# Designing a nanobody against Rpo11

Our target is the DNA-directed RNA polymerase subunit Rpo11 from a Thermoprotei archaeon.

Here is the target sequence: MVFEEVEVKVLERTPRTLELEIKGEGHTLCNLLVDFLNRHPDVEYASYTIEHPLIGVPRLFIKTKTQDPLKILFETLDELEEILSKLQEKAEEELAETA

And here is the starting nanobody, numbered sequentially along its chain: QVQLQESGGGLVQAGGSLRLSCAASGNTDGILRTGWYRQAPGKEREFVAGIYRRGNIDYADSVKGRFTISRDNAKNTVYLQMNSLKPEDTAVYYCAVLYLDLDLDPLPDYYWGQGTQVTVSS

Predicted complex (target, then binder):
């Protein structure tokens, strides 16, 4: 399986805001990421937009209360990876029990 | 489901130290992140310090260099060592975890303790 490369461009960064373009990502991952970010107690607001649903590039925006939004983004991505790993472990356990 | 119990709060003079504990019980395997937050009267709850499952640590700027977060996995307990306390550190301190239980919910959510009062007198 060949994966398309994900390219990231920083559009704006301040101590409490971050705006990125994320080329190569679709709605599903961006929606999940925004949902995790908005659950974070230090995230004031996170969103993504795509100018054109078929050809547009997602733009991710994060505003935080106190922490560096880039750091929060990286930690949220690490948590997403861990959640997927736990899902894989659970599926493997269920298959072993039914086999 | 996970339960959190904070302890270690109290009254201390400026310059003093306190150590807060957040003991987790129940199904603790689902804990992805543990953090300390505080809320002073009339203010919004604010982040103090956090420790992630992989061991990464972050601090609010106002406490960096004075507070230390640590974790004892064997006891399922996260600590906040607070040194050089100032009157502006007076608040209710809350422990919170980002918690995932795939048997109950496909998405993680935050669970909060009841809080412990820290009062720093001048």
């Amino acid at each position: 399986m060949v994966f398309e490369e994900v390219e990231v461009k920083v559009l704006e960064r301040t101590p409490r805001t971050l705006e990125l373009e994320i080329k190569g990502e679709g709605h599903t991952l961006c929606n999940l990421l925004v949902d995790f970010l908005n659950r974070h107690p230090d995230v004031e607001y996170a969103s993504y937009t795509i100018e054109h649903p078929l050809i547009g590039v997602p733009r991710l925006f994060i505003k935080t209360k106190t922490q560096d939004p880039l750091k929060i983004l990286f930690e949220t991505l690490d948590e997403l990876e861990e959640i997927l790993s736990k899902l894989q472990e659970k599926a493997e356990e269920e298959l072993a029990e039914t086999a | 489901q996970v339960q959190l119990q904070e302890s270690g709060g109290g009254l201390v003079q400026a310059g003093g130290s306190l150590r807060l504990s957040c003991a987790a019980s129940g199904n603790t395997d689902g804990i992805l992140r543990t953090g300390w937050y505080r809320q002073a009267p009339g203010k919004e709850r604010e982040f103090v310090a956090g420790i992630y499952r992989r061991g990464n640590i972050d601090y609010a700027d106002s406490v960096k260099g004075r507070f230390t977060i640590s974790r004892d996995n064997a006891k399922n307990t996260v600590y906040l060592q607070m040194n050089s306390l100032k009157p502006e550190d007076t608040a209710v301190y809350y422990c919170a975890v980002l918690y995932l239980d795939l048997d109950l919910d496909p998405l993680p959510d935050y669970y909060w303790g009841q809080g412990t009062q820290v009062t720093v007198s001048s």

Every structure and every change in binding we discuss comes from computation, not measurement.

## 1. N56D, I57E, P108E and Y110W

Our calculations indicate that N56D, I57E, P108E and Y110W together are neutral toward complex formation. This mutant adds acids to CDR2 and CDR3 and enlarges one CDR3 ring. Neither it nor the starting design can be placed reliably on the target, so we have no contacts to compare. The starting design remains the parent, our best design so far.

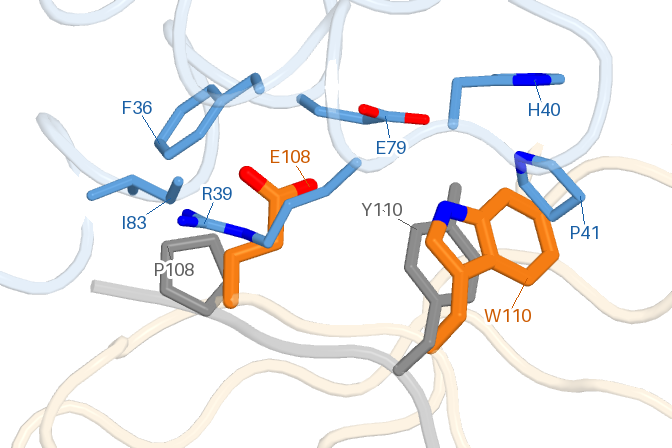
P108E and Y110W near target Phe36, Arg39, His40 and Pro41, with old side chains in gray, new ones in orange and target residues in blue. In every panel, a dashed line is a polar contact in that particular model; the text goes by what most predictions agree on, which may be fewer bonds.

## 2. N56Y and P108V

For the mutant carrying N56Y and P108V, the predicted strength of binding shrinks. CDR2 gains an aromatic ring and CDR3 loses a backbone-constraining proline. The docking stays uncertain, so contacts cannot explain the loss, and we keep the parent.

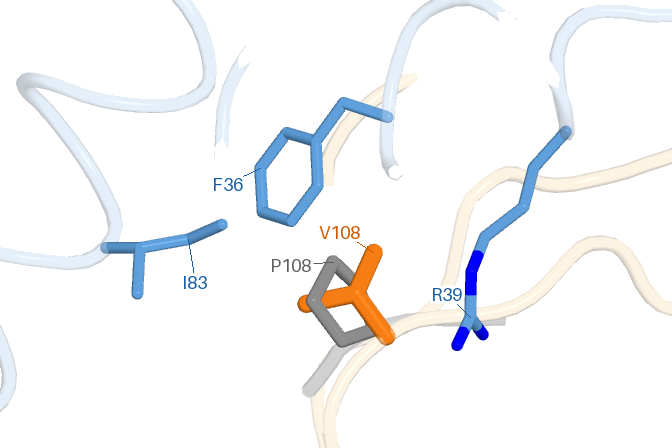
P108V with target Phe36, Arg39 and Ile83.

## 3. R54F and L102G

Taking R54F and L102G together, the prediction is probably a worse binder. One mutation removes a positive charge from CDR2, and the other removes a hydrophobic side chain from CDR3. Without a dependable model of either complex, we cannot say which matters. We drop both.

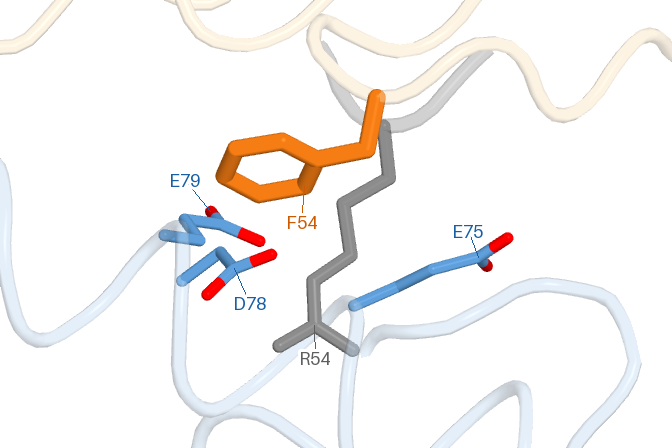
R54F with target Glu75, Asp78 and Glu79, the old binder laid onto the new pose.

## 4. D29Y, Y52F, L100A and D103H

The computed effect of D29Y, Y52F, L100A and D103H on affinity is detrimental. Across the three CDRs, we lose two acids, a hydroxyl and most of a leucine side chain. Again there is no trustworthy interface to interpret, and the parent stands.

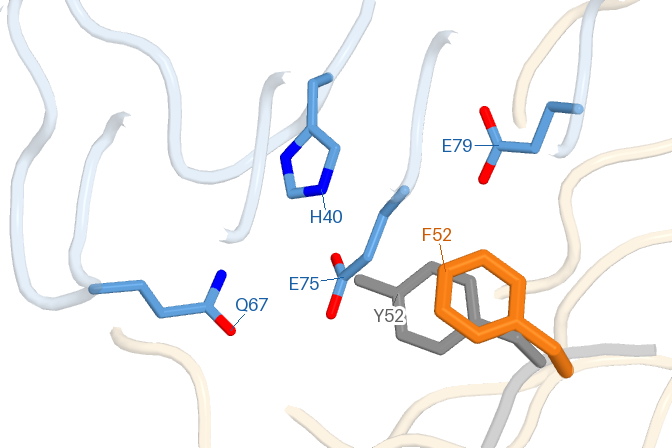
Y52F with target His40, Gln67, Glu75 and Glu79.

## 5. R53V and P108Y

The predicted outcome of R53V with P108Y is a gain in binding, and now we have a complex we can read. In CDR2, Val53 rests against target Glu82. In CDR3, Tyr108 lies across target Leu32, Asp35, Phe36 and Arg39 and forms a hydrogen bond with Asp35.

A tyrosine plausibly suits this mixed patch, offering a ring to the nonpolar groups and a hydroxyl to the acid. But the two mutations arrive together, so neither gets the credit alone. This mutant becomes the parent.

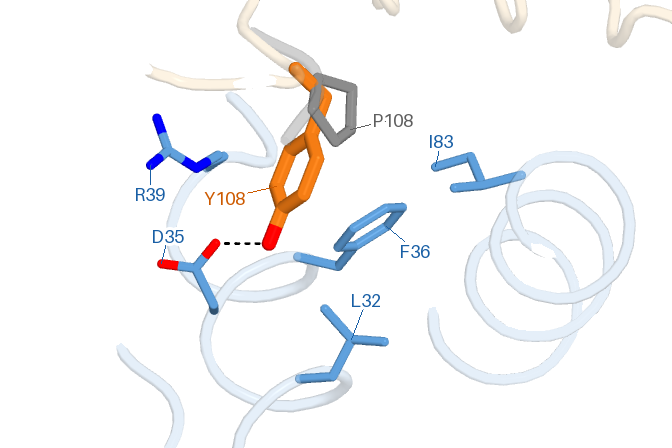
P108Y with target Leu32, Asp35, Phe36, Arg39 and Ile83.

## 6. V53T, R54K, L100I and D109P

The combination of V53T, R54K, L100I and D109P compromises predicted affinity, and the binding mode becomes uncertain again. Look at what these residues do in the parent. Val53 touches target Glu82, Arg54 forms a salt bridge with target Glu81, Leu100 leans on target Ile83 and Lys86, and Asp109 pairs with target Arg39.

Proline cannot replace that last charge pair, which makes D109P a suspect, but any of the four could contribute. We keep none of them.

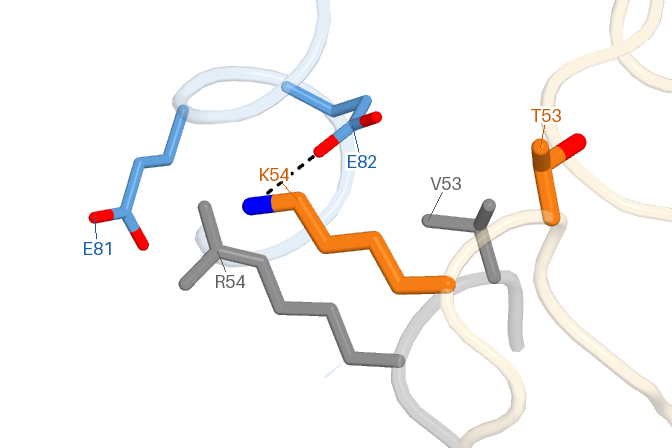
R54K and V53T with target Glu81 and Glu82.

## 7. Y52S and L107M

Our calculations indicate that Y52S with L107M favors complex formation. In CDR2, Tyr52 touches target Glu75 and forms a hydrogen bond with it, whereas Ser52 has no lasting partner. Neither leucine nor methionine at CDR3 position 107 holds a contact.

Elsewhere, the binder loses hydrogen bonds from its Asp29 backbone to target Lys86 and from its Arg33 to target His40, and Tyr108 leaves target Leu32. These contacts do not explain the gain. Both mutations go forward in the new parent.

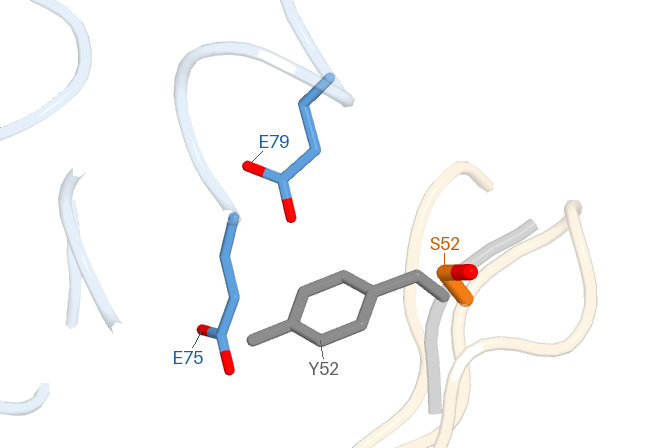
Y52S with target Glu75 and Glu79.

## 8. Y110E

For the Y110E mutant, the predicted strength of binding shrinks dramatically. The parent's Tyr110, in CDR3, lies against target Arg39, His40 and Pro41, where a helix gives way to a loop. With glutamate, the binder no longer docks convincingly.

You might expect an acid to do well beside an arginine, but this site seems to need the broad surface of a ring. Tyr110 stays.

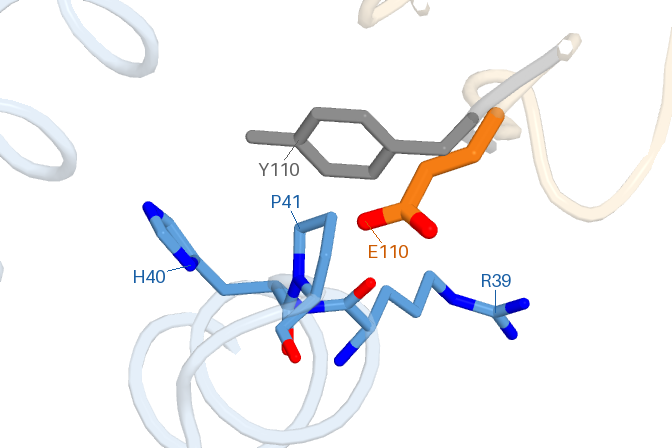
Y110E with target Arg39, His40 and Pro41, the mutant laid onto the parent's pose.

## 9. D58T and D105S

With D58T and D105S, the prediction is probably a neutral change. In CDR2, Asp58 forms a salt bridge with target Lys71. Thr58 gives up the charge pair, still touches that lysine, and adds a hydrogen bond to target Glu75. CDR3 position 105 has no steady partner either way.

The binder's Asp29, Arg33 and Tyr108 also regain the contacts lost in mutant 7. Gains and losses may simply balance, and the parent is unchanged.

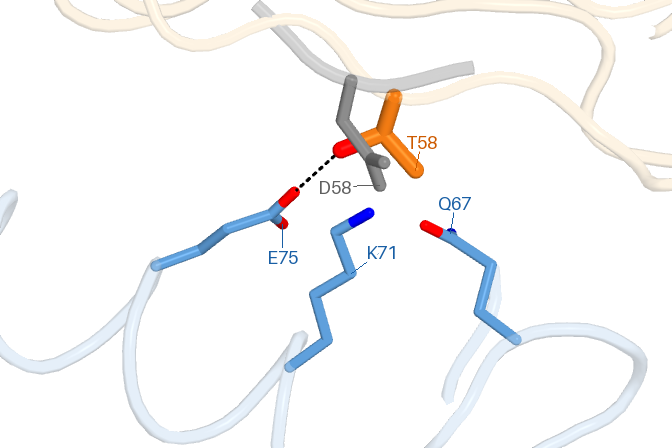
D58T with target Gln67, Lys71 and Glu75.

## 10. Y108P

As for Y108P, which restores the original proline, no effect on affinity is expected. The parent's Tyr108 touches target Phe36, Arg39 and Ile83, and proline keeps the two hydrophobic partners. Binder Pro106 leaves target Arg39, while Met107 reaches target Asp35, and Leu102 and the Asp29 backbone engage target Lys86.

So in this background, a compact nonpolar ring appears to do as well as tyrosine. With no advantage to the swap, the parent keeps Tyr108.

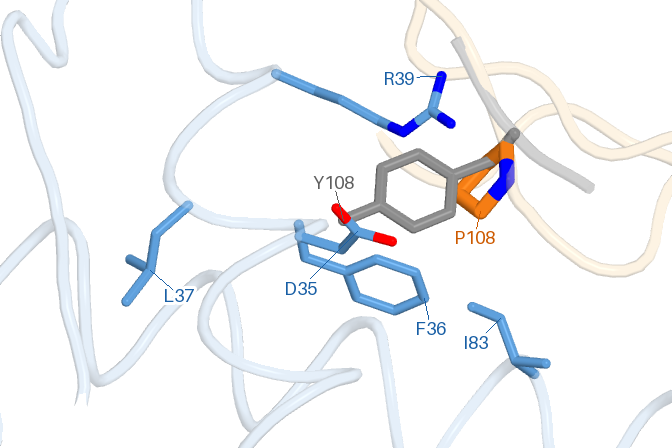
Y108P with target Asp35, Phe36, Leu37, Arg39 and Ile83.

## 11. Y110F

The predicted outcome of Y110F is a loss of binding. Phenylalanine covers the same target residues as tyrosine, Arg39, His40 and Pro41, while the binder's Leu32 shifts from target Glu82 to Lys86.

Unlike glutamate, the ring preserves the binding mode, yet the hydroxyl evidently adds something. We see no hydrogen bond from it, so the contacts leave the reason open. We retain tyrosine.

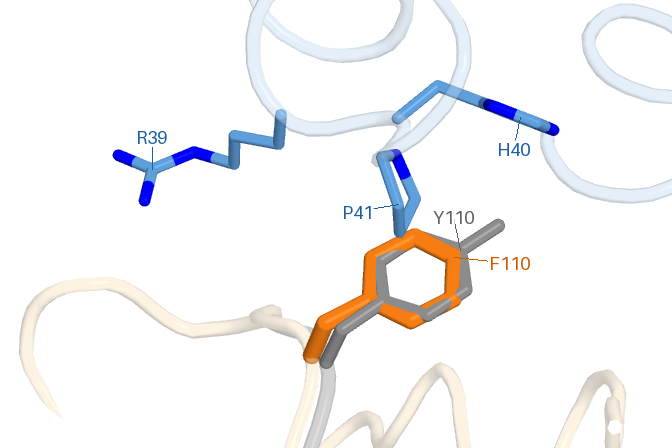
Y110F with target Arg39, His40 and Pro41.

## 12. Y108K

The Y108K mutation severely compromises predicted affinity. The parent's tyrosine sits against target Phe36, Arg39 and Ile83, and with lysine we cannot locate the binder with any confidence.

Since proline is tolerated, losing the aromatic ring is unlikely to be the whole problem. More plausibly, a positive charge fits badly against two hydrophobic residues and beside an arginine. We discard this mutant.

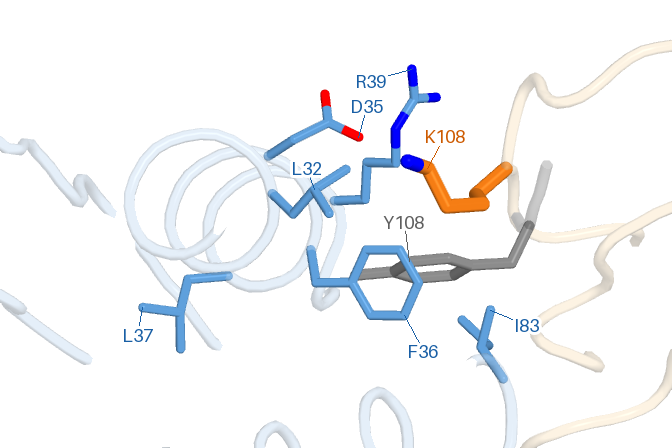
Y108K with target Leu32, Asp35, Phe36, Arg39 and Ile83.

## 13. R33K, L100I, L104K and Y108P

Our calculations indicate that R33K, L100I, L104K and Y108P together favor complex formation. In CDR1, Arg33 touches target Glu75 and forms a salt bridge with Glu79. Lys33 bridges to both acids and forms a hydrogen bond with target His40.

In CDR3, Ile100 keeps target Ile83 but lets go of Lys86, position 104 still has no stable partner, and Pro108 sits on target Phe36 and Ile83. Binder Met107 gains target Phe36, Leu102 trades target Lys90 for Lys86, the Asp29 backbone bonds to Lys86, and Pro106 leaves target Arg39.

The lysine's reach across two acids is an attractive explanation, especially as Y108P alone is neutral, but nothing isolates it. All four mutations enter the new parent.

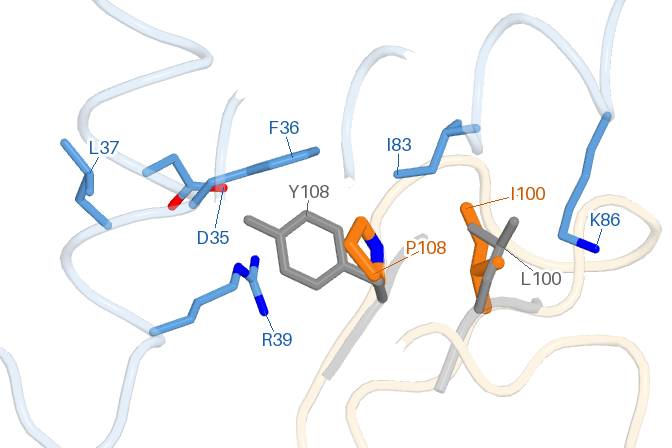
Y108P and L100I with target Phe36, Arg39, Ile83 and Lys86.

## 14. D58T

For the D58T mutant, the predicted strength of binding grows. In this parent, Asp58 has a salt bridge to target Lys71 and a hydrogen bond to Gln67, but it also sits close to the like-charged target Glu75. Threonine stays against Lys71 and forms a hydrogen bond with it.

Relieving that repulsion may let CDR2 settle, since Ser52 now meets target Glu75 and Val53 gains Asp78 and Glu79. CDR1 gives a little back: Asp29 loses target Lys86, Leu32 loses Glu82, and Lys33 loses its bridge to Glu75.

Recall that D58T is neutral alongside D105S in an earlier parent, so its benefit appears to depend on context. This time we carry it forward.

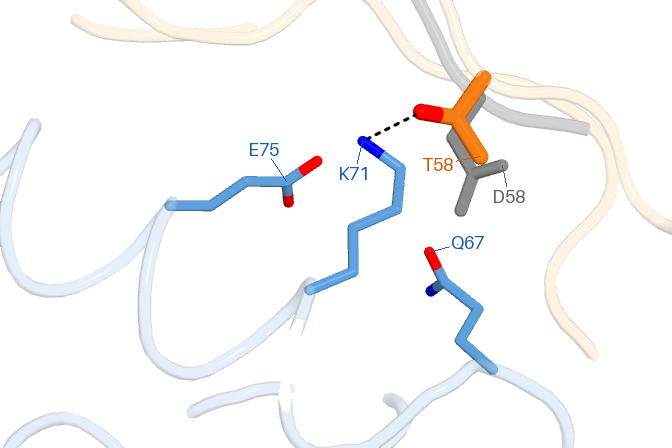
D58T with target Gln67, Lys71 and Glu75.

## 15. Y110K

For Y110K, the prediction is probably a much worse binder. The parent's Tyr110 covers target Arg39, His40 and Pro41, and lysine leaves us without a credible docked position.

Repulsion from Arg39 could contribute, but glutamate also fares very badly here. The simpler inference is that a flexible, charged chain of either sign cannot stand in for the ring. The parent stays.

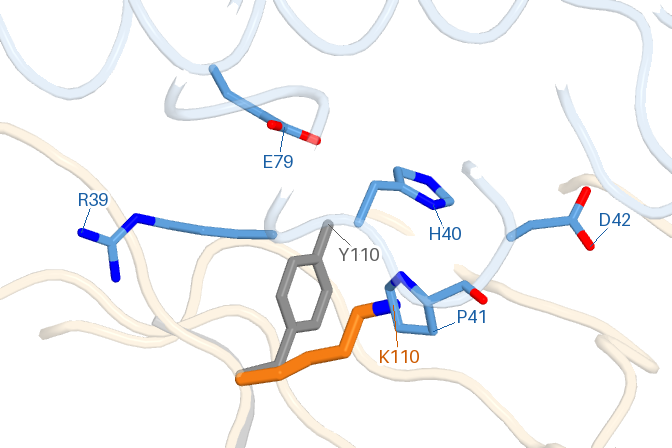
Y110K with target Arg39, His40, Pro41 and Asp42, the mutant laid onto the parent's pose.

## 16. L32M

The computed effect of L32M on affinity is detrimental. The binder's Leu32, in CDR1, nestles against target Ile83 and Lys86. Methionine keeps Ile83 but exchanges Lys86 for Glu79 and Glu82.

Meanwhile, Ser52 loses target Glu75, and Val53 loses Asp78 and Glu79. The longer side chain may be crowding CDR2 away from the helix. We keep leucine.

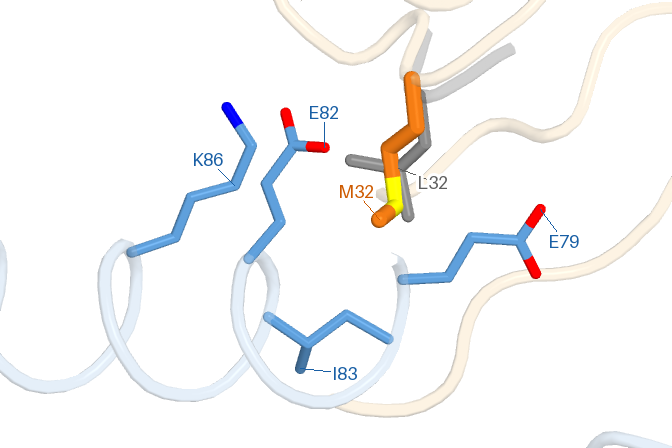
L32M with target Glu79, Glu82, Ile83 and Lys86.

## 17. V53L and L102K

The predicted outcome of V53L with L102K is a loss of binding. Val53 fits against target Asp78, Glu79 and Glu82, whereas the bulkier leucine holds only Glu82. Leu102 lies against target Lys86 and Leu87, whereas lysine finds no lasting contact, perhaps repelled by the target's lysines.

The binder's Leu32 also loses target Ile83 and Lys86, and Asp103 loses its salt bridge to target Lys90. Either mutation could be responsible, and neither is kept.

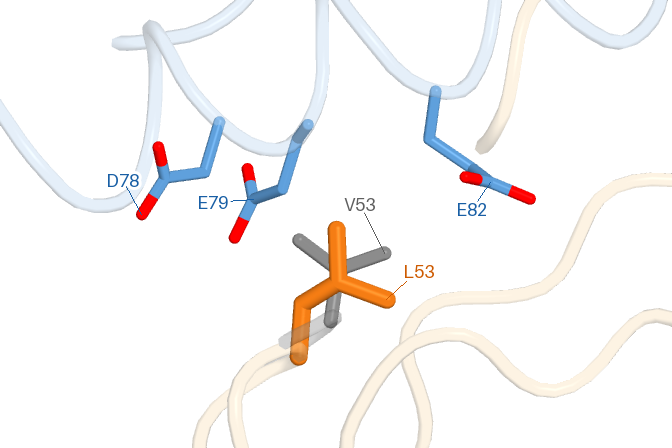
V53L with target Asp78, Glu79 and Glu82.

## The resulting design

Our best design is mutant 14, which carries R33K, Y52S, R53V, D58T, L100I, L104K and L107M, with proline back at 108. It is predicted to bind far better than the starting nanobody, although its modelled interface is only moderately certain.

Here is its sequence: QVQLQESGGGLVQAGGSLRLSCAASGNTDGILKTGWYRQAPGKEREFVAGISVRGNITYADSVKGRFTISRDNAKNTVYLQMNSLKPEDTAVYYCAVLYIDLDKDPMPDYYWGQGTQVTVSS

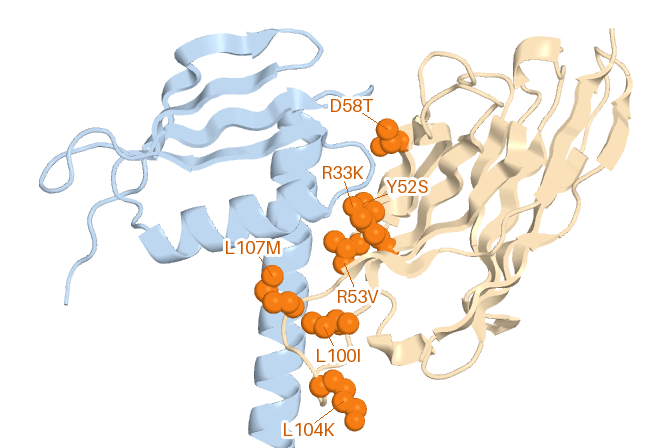
The whole final complex, with the target in pale blue, the binder in pale orange and side chains that differ from the start as orange spheres.

## What this target wants

The predictions favor a ring over target Arg39, His40 and Pro41. Tyrosine at binder position 110 does best, with framework Tyr37 and Trp112 also meeting Pro41 and Asp109 pairing with Arg39.

They also favor nonpolar cover for target Leu32, Phe36, Ile83, Leu87 and the side chain of Lys86. The binder supplies this through Leu32, Ile100, Leu102, Met107 and Pro108, and tyrosine can also serve at 108.

Along the target's acidic helix, the favored design pairs Lys33 with Glu79 and Arg54 with Asp78 and Glu81, and places small residues at 52 and 53. Neutral Thr58 sits at target Lys71, and Asp103 meets target Lys90. Of these positions, only 58 is tested on its own.

The predictions argue most strongly against a charge at binder position 110 or a lysine at 108. They also disfavor phenylalanine at 110, methionine at 32, leucine at 53 combined with lysine at 102 and, in the final background, an acid at 58 beside target Glu75.